Client: The target is a DUF1987 domain-containing protein from a Bacteroidota bacterium.

Target sequence: MEKAIYFDATEDTPKVVLDKEKMKFEISGRSLPEDAEKFYETALNWMRNYANEPSSFTDFNINLEYFNSGSVKQVLKILITLEKVVKNGGKVSITWFYNQDDELMEIKGQEIKSILKIPFHLKIIE

Starting minibinder: QKEFSELSPEEQREAIEERRREALADILKDYFENGGDFSFSFVIEAFQELVEKLNNDPNADLEEAKEEFEEFLELSEEEQEEYFQRKEERERQ

The predicted pose of the binder on its target:
Amino acid sequence: MEKAIYFDATEDTPKVVLDKEKMKFEISGRSLPEDAEKFYETALNWMRNYANEPSSFTDFNINLEYFNSGSVKQVLKILITLEKVVKNGGKVSITWFYNQDDELMEIKGQEIKSILKIPFHLKIIE
Amino acid sequence: QKEFSELSPEEQREAIEERRREALADILKDYFENGGDFSFSFVIEAFQELVEKLNNDPNADLEEAKEEFEEFLELSEEEQEEYFQRKEERERQ
Repeated sequence: MEKAIYFDATEDTPKVVLDKEKMKFEISGRSLPEDAEKFYETALNWMRNYANEPSSFTDFNINLEYFNSGSVKQVLKILITLEKVVKNGGKVSITWFYNQDDELMEIKGQEIKSILKIPFHLKIIE
Repeated sequence: QKEFSELSPEEQREAIEERRREALADILKDYFENGGDFSFSFVIEAFQELVEKLNNDPNADLEEAKEEFEEFLELSEEEQEEYFQRKEERERQ
């Protein structure tokens, strides 16, 4: 049984919520960690284990105002674990939020959507 | 939705393009999962260019594109950068 993750947001690192029992999956805020691999390591390992025995529905929300290149790679790795969730019988939805005037965040969402085989919804804030 | 044979010709084309994109995407995801260390932007650019080539060039072959992508992913970051520099030079000529 995996314990839920609740990382509070800081000025430079996002809020991370991964909770199977409450069915909450969220990464939100600003992602500018100096070492993105180290910051996301716990979340990535949690998701890899979760994917082995997933809930029937996983609704994953990404609401990042900014992220650096290292964070993009780690977030993508986390989202790829959701394809294993589908393989193991869970239904999945990803919602990627972006502000209407944030062309770069929209482009990154489209790039990630193009790689994944799962329902991926780009949703404008405002 | 409809079976493949019941799709319009344009819908059938889109389905084929989706399958080709997914084949290349599978290679990329396996590479990410196996811990490749690389420039994210060069790898994504190569992926998108190969997808575009498959969709727009009637002579493009999926198996050749997969092989080309796998070879690109084996390059170091410096070699990947040189690949794009050489490509730009050829396109100017």

Consultant: However plausible, all the structures and binding effects here are computed, not measured.

Client: What's the predicted binding verdict on the binder's Gln48 to Leu?

Consultant: Unfavorable: weaker binding. Gln48, in the second helix, only grazes the target's Glu111. With Leu, no reliable pose emerges, perhaps because a hydrocarbon side chain offers that acid nothing.

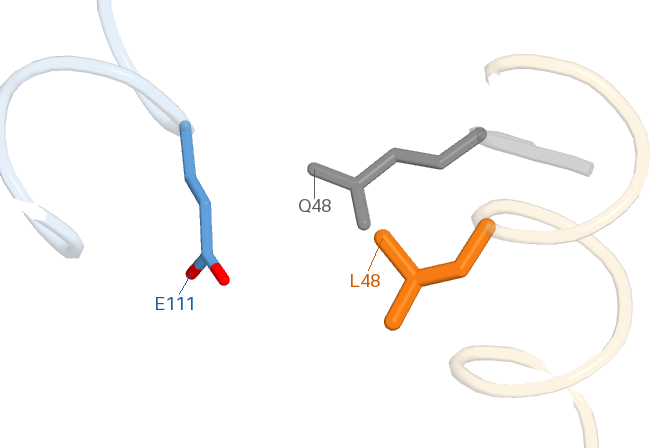
Gln48 to Leu near Glu111, laid onto the earlier pose, with the old side chain gray, the new one orange and target residues blue. Here and below, any dashes link polar atoms that lie close in one sampled model; the discussion ignores those that don't recur across predictions.

Client: Does predicted binding get worse or better with Gln48 to Glu?

Consultant: Worse, most likely. The light touch on the target's Glu111 again gives way to an uncertain pose. The two negative charges probably repel.

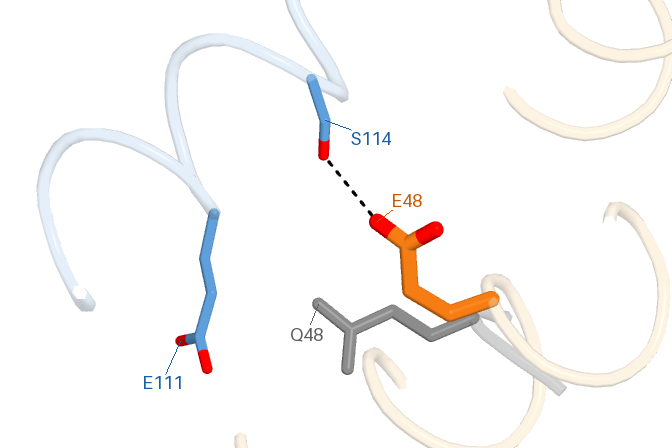
Gln48 to Glu, with the target's Glu111 and Ser114.

Client: Does Gln48 to Lys weaken the interaction?

Consultant: No, it is predicted to tighten. Lys turns that glancing contact into a salt bridge with the target's Glu111, so opposite charge seems to be what this spot needs. This becomes the best design so far.

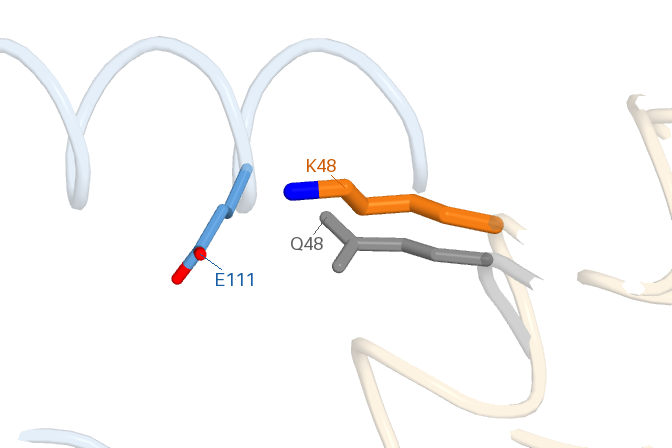
Gln48 to Lys, with the target's Glu111.

Client: Up, down, or flat: binding after Glu33 to Asp?

Consultant: Far down, in the prediction. Glu33, in the first helix, forms a salt bridge with the target's Arg48, while Asp leaves the pose unresolved. It keeps the charge but, one carbon shorter, may not reach.

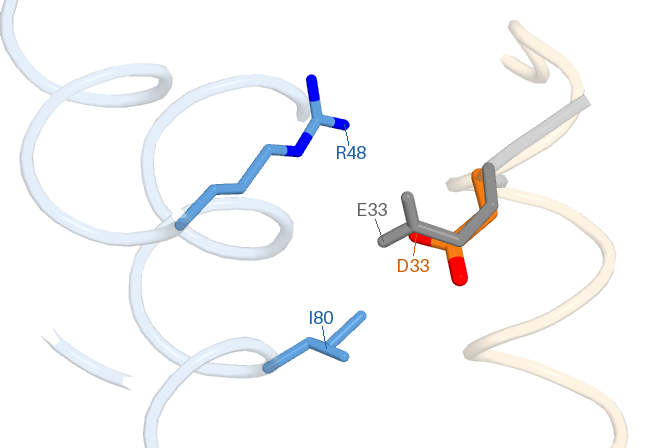
Glu33 to Asp, laid onto the earlier pose, with the target's Arg48 and Ile80.

Client: What's the verdict on Leu28 to Lys?

Consultant: Unfavorable: much weaker predicted binding. Leu28, in the first helix, rests against the target's Ile115. Lys yields no dependable complex, plausibly because its charge fits this oily spot poorly.

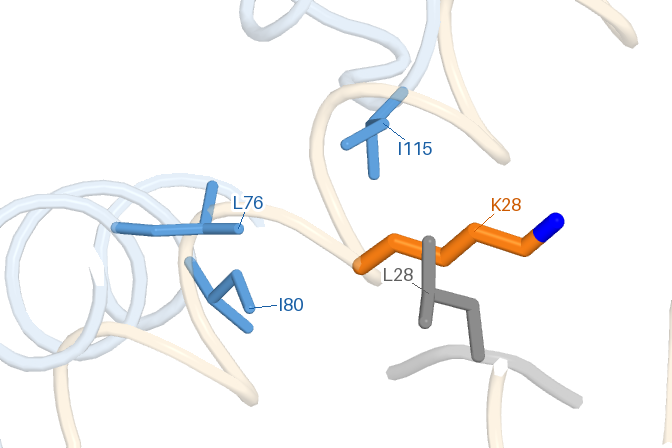
Leu28 to Lys, laid onto the earlier pose, with the target's Leu76, Ile80 and Ile115.

Client: Is binding worse or better with Phe32 to Ile?

Consultant: Much better, by the prediction. In the first helix, Phe32 lies against the target's Leu76 and Lys77; Ile keeps Leu76. The backbone hydrogen bond to the target's Lys73 passes from binder Phe38 to Gly36, and binder Phe40 reaches the target's Ile115. A smaller hydrophobic side chain may let its neighbors settle better. Ile32 joins Lys48 in the best design so far.

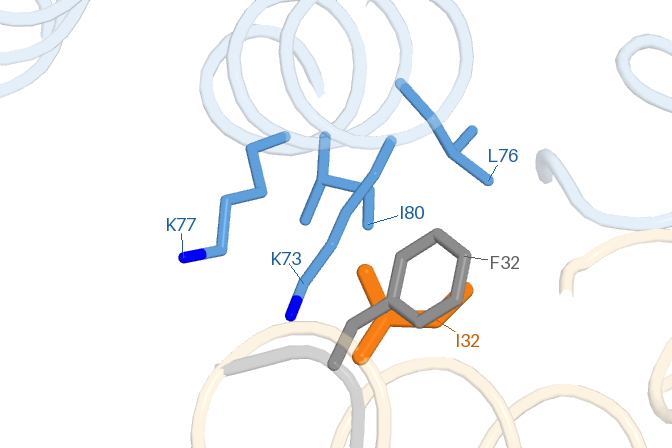
Phe32 to Ile, with the target's Lys73, Leu76, Lys77 and Ile80.

Client: Does Phe40 to Met weaken the interaction?

Consultant: No, the modelled interaction is essentially unaffected. Phe40, in the second helix, covers the target's Val72, Leu76 and Ile115. Met touches Val72 and Lys73, and its backbone hydrogen-bonds to the target's Ser69, while binder Phe47 picks up Ile115. The exchanges seem to balance, and Phe40 stays.

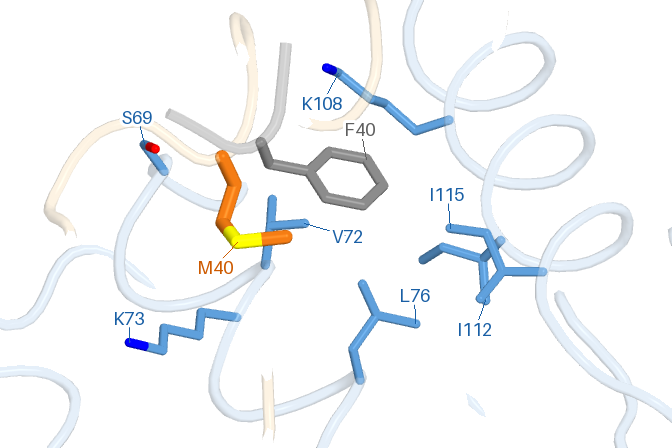
Phe40 to Met, with target residues including Ser69, Val72, Lys73, Leu76 and Ile115.

Client: Up, down, or flat after Asp26 to Ser?

Consultant: Flat, as computed. Asp26, in the first helix, forms a salt bridge with the target's Lys117; Ser makes no lasting contact. Binder Lys29 also stops crowding Lys117 with its like charge, which may offset the loss. Asp26 stays.

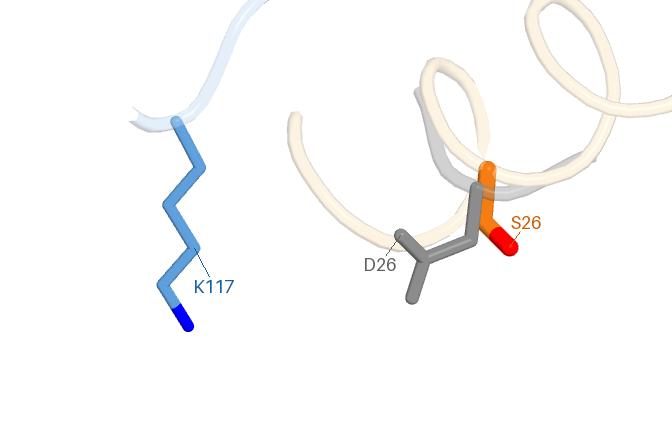
Asp26 to Ser, with the target's Lys117.

Client: What's the verdict on Ile32 to Val?

Consultant: Indifferent: no real change in predicted binding. Val keeps Ile's contact with the target's Leu76 and also touches Lys77. Either compact, branched side chain seems to fit, and Ile32 is kept.

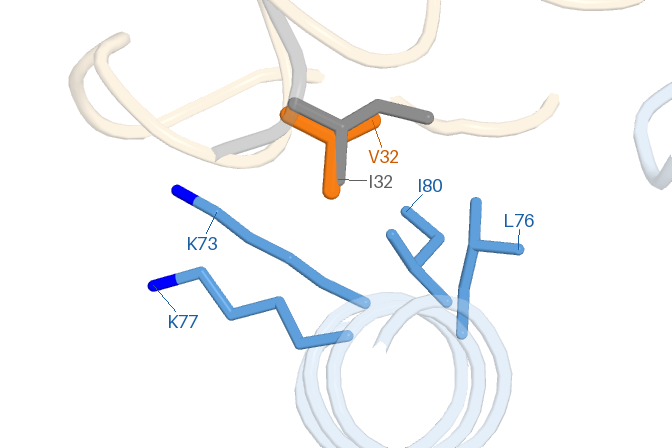
Ile32 to Val, with the target's Lys73, Leu76, Lys77 and Ile80.

Client: With Ile32 now in place, is binding worse or better with Leu28 to Lys?

Consultant: Far worse, the prediction says. Once more, Leu's packing against the target's Ile115 gives way to an unreliable pose. The smaller neighbor apparently makes a charge no more welcome.

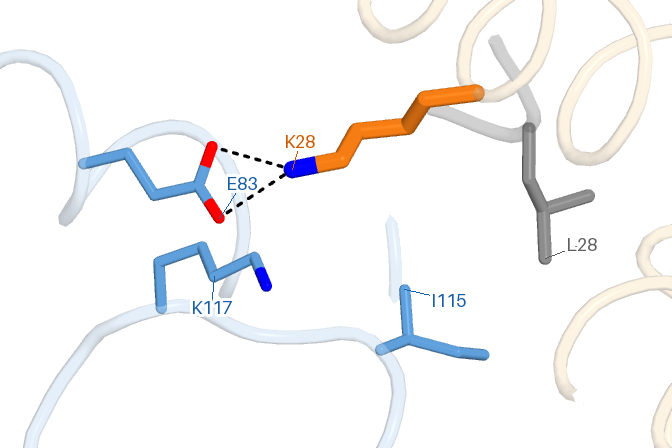
Leu28 to Lys, with the target's Glu83, Ile115 and Lys117.

Client: Does Ile32 to Glu weaken the interaction?

Consultant: Yes, it is expected to weaken greatly. Ile sits against the target's Leu76, whereas Glu produces no convincing pose. Even with target lysines nearby, burying an acid against leucine is probably too costly.

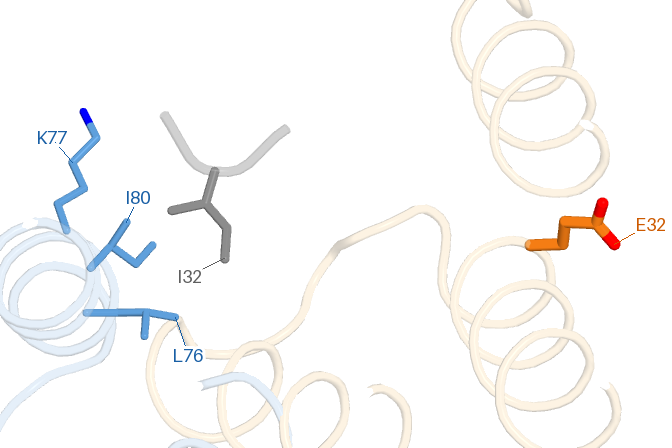
Ile32 to Glu, laid onto the earlier pose, with the target's Leu76, Lys77 and Ile80.

Client: Up, down, or flat after Arg21 to Glu?

Consultant: Down, in the prediction. Arg21, in the first helix, hydrogen-bonds to the backbone of the target's Ser114. Glu instead pairs with the target's Lys117, while binder Asp26 loses its own bridge there and binder Ala25 leaves the target's Ile115. The new salt bridge seems merely to replace an old one, at the cost of other contacts.

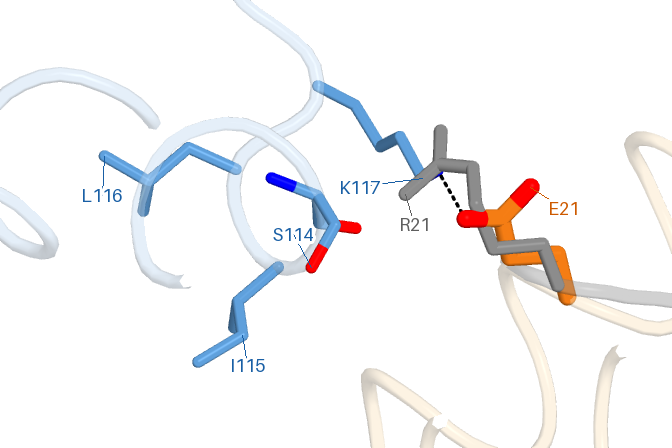
Arg21 to Glu, with the target's Ser114, Ile115, Leu116 and Lys117.

Client: What's the verdict on Lys29 to Tyr?

Consultant: Unfavorable: much weaker computed binding. Lys29, in the first helix, lies along the target's Ile80 and Ile115 and forms a salt bridge with Glu83. Tyr keeps Ile80, reaches Leu116, and hydrogen-bonds to Glu83 and the Ile115 backbone, but has no charge to pair. Binder Lys48 also loses its bridge to the target's Glu111, so the ring may disturb the wider fit.

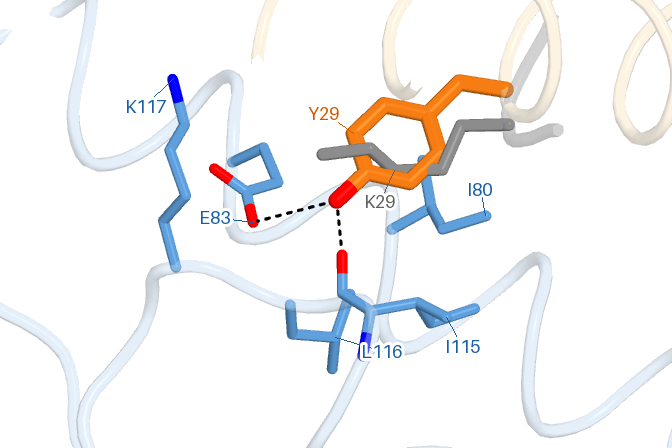
Lys29 to Tyr, with the target's Ile80, Glu83, Ile115, Leu116 and Lys117.

Client: Is binding worse or better with Ile44 to Arg?

Consultant: Much worse, as modelled. Ile44, in the second helix, nestles against the target's Glu111 and Ile115. Arg gives up Ile115 and forms a salt bridge with Glu111, which binder Lys48 then loses. It appears to sacrifice hydrophobic packing just to take its neighbor's partner.

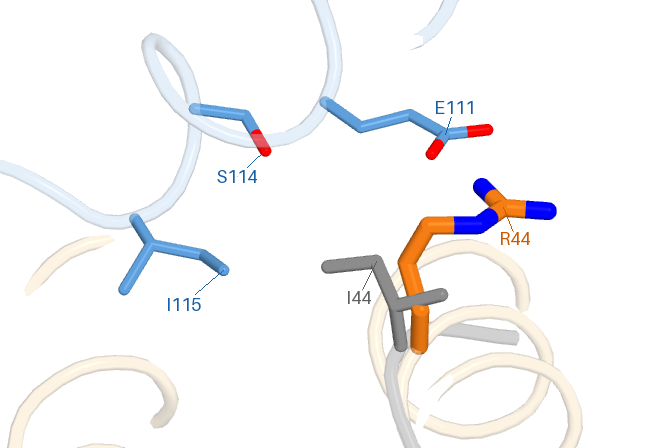
Ile44 to Arg, with the target's Glu111, Ser114 and Ile115.

Client: Does Leu28 to Trp weaken the interaction?

Consultant: Yes, severely, in the prediction. Leu fits against the target's Ile115, but Trp leaves the docking uncertain. Taken with the Lys trials, this suggests the site needs both hydrophobicity and modest size.

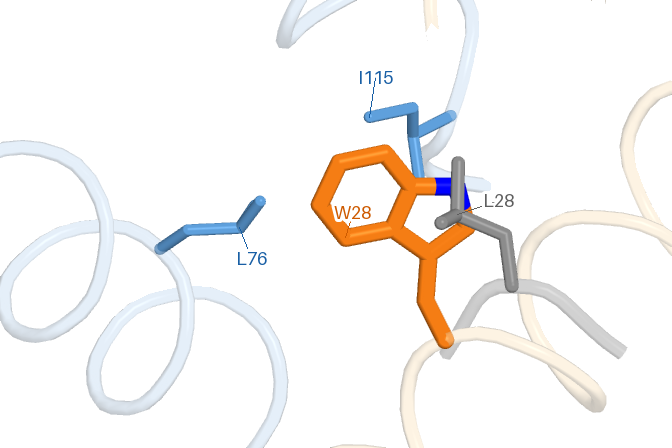
Leu28 to Trp, laid onto the earlier pose, with the target's Leu76 and Ile115.

Client: Up, down, or flat after Glu22 to Ser?

Consultant: Predicted flat. Glu22, in the first helix, leans on the target's Lys117, and Ser hydrogen-bonds to it instead. The acid seems dispensable, but the edit isn't kept.

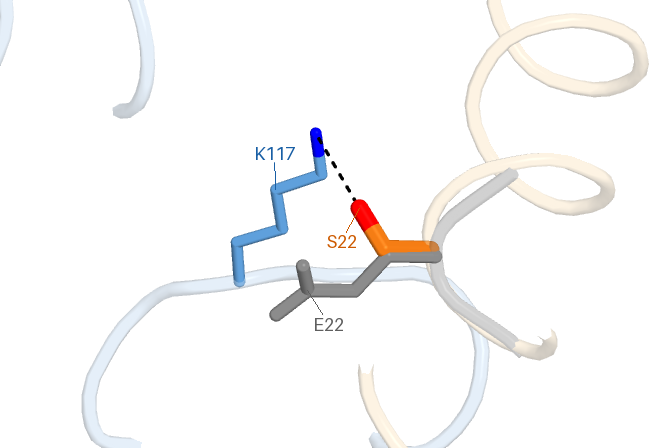
Glu22 to Ser, with the target's Lys117.

Client: What's the verdict on Glu22 to Tyr?

Consultant: Favorable: stronger predicted binding. Tyr also lies against the target's Lys117, and a ring may cover the lysine's hydrocarbon stem better. Elsewhere, binder Phe47 gains contact with the target's Ile115, and binder Lys48 packs against the target's Glu111. Tyr22 enters the best design so far.

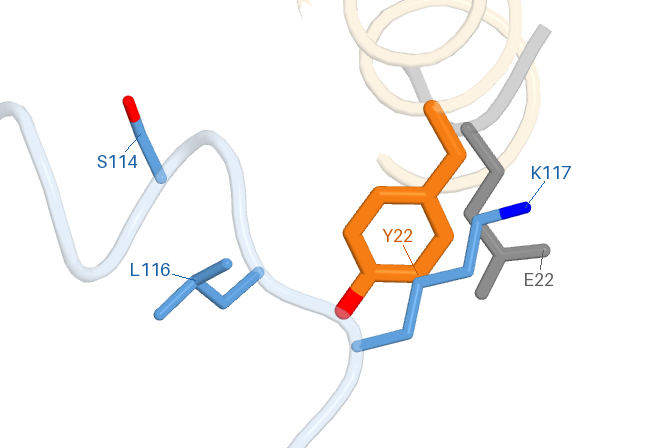
Glu22 to Tyr, with the target's Ser114, Leu116 and Lys117.

Client: Is binding worse or better with Tyr22 to Phe?

Consultant: Most likely neither, by the prediction. Phe retains the contact with the target's Lys117 and adds Leu116. That suggests the ring matters more than the hydroxyl. Tyr22 stays.

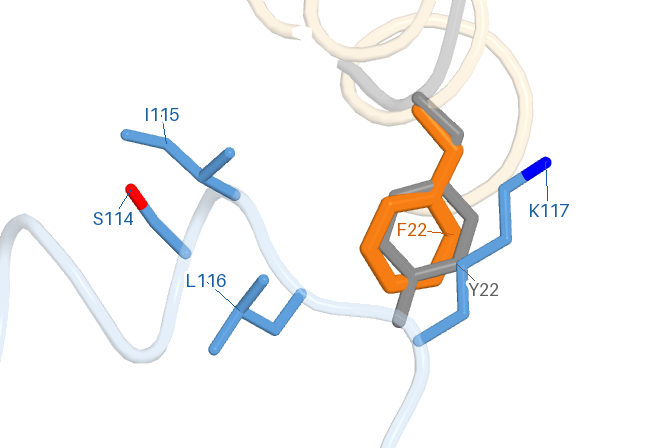
Tyr22 to Phe, with the target's Ser114, Ile115, Leu116 and Lys117.

Client: Does Ile32 to Gln weaken the interaction?

Consultant: Yes, it is predicted to weaken sharply. Ile here touches the target's Leu76 and Lys77; Gln keeps only Lys77. The binder shifts, its Glu33 parts from the target's Arg48, and its Phe38 leaves the target's Lys73. Even an uncharged polar group seems ill suited beside Leu76.

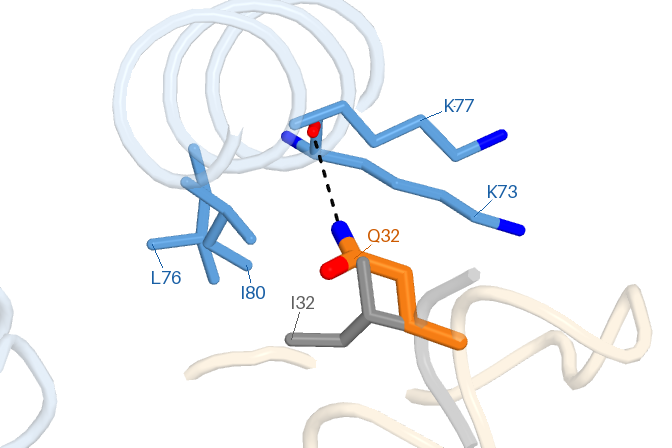
Ile32 to Gln, with the target's Lys73, Leu76, Lys77 and Ile80.

Client: Which design is best overall?

Consultant: The one combining Gln48 to Lys, Phe32 to Ile and Glu22 to Tyr. It has a confidently modelled interface and is predicted to bind far better than the start.

Final sequence: QKEFSELSPEEQREAIEERRRYALADILKDYIENGGDFSFSFVIEAFKELVEKLNNDPNADLEEAKEEFEEFLELSEEEQEEYFQRKEERERQ

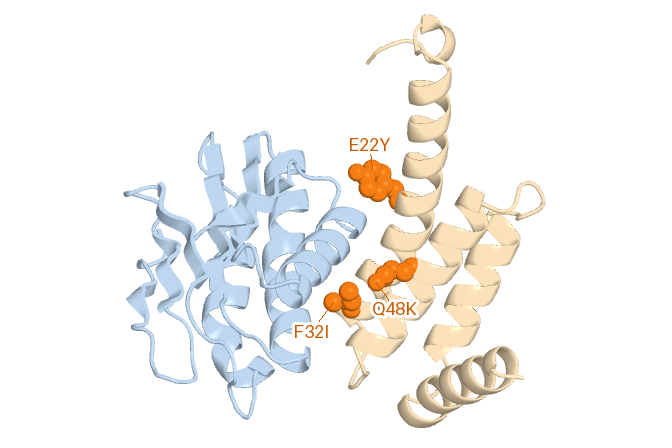
The final complex, target pale blue and binder pale orange, with side chains that differ from the start as orange spheres.

Client: What does this target want from a binder?

Consultant: The predictions favor a close hydrophobic fit over the target's Leu76 and Ile115: Leu at binder position 28, Ile or Val at 32, Phe or Met at 40, and Ile at 44. Around that core, they favor binder Lys29 for the target's Glu83, Glu33 for its Arg48, Lys48 for its Glu111, and Arg21 for its Ser114 backbone. Beside the target's Lys117, they favor an aromatic ring at binder position 22, while 26 tolerates losing its acid.

They argue against charge at binder positions 28, 32 and 44, a polar group at 32, large rings at 28, 29 and 32, a shortened acid at 33, Leu or Glu at 48, and new salt bridges that only take over a neighbor's partner.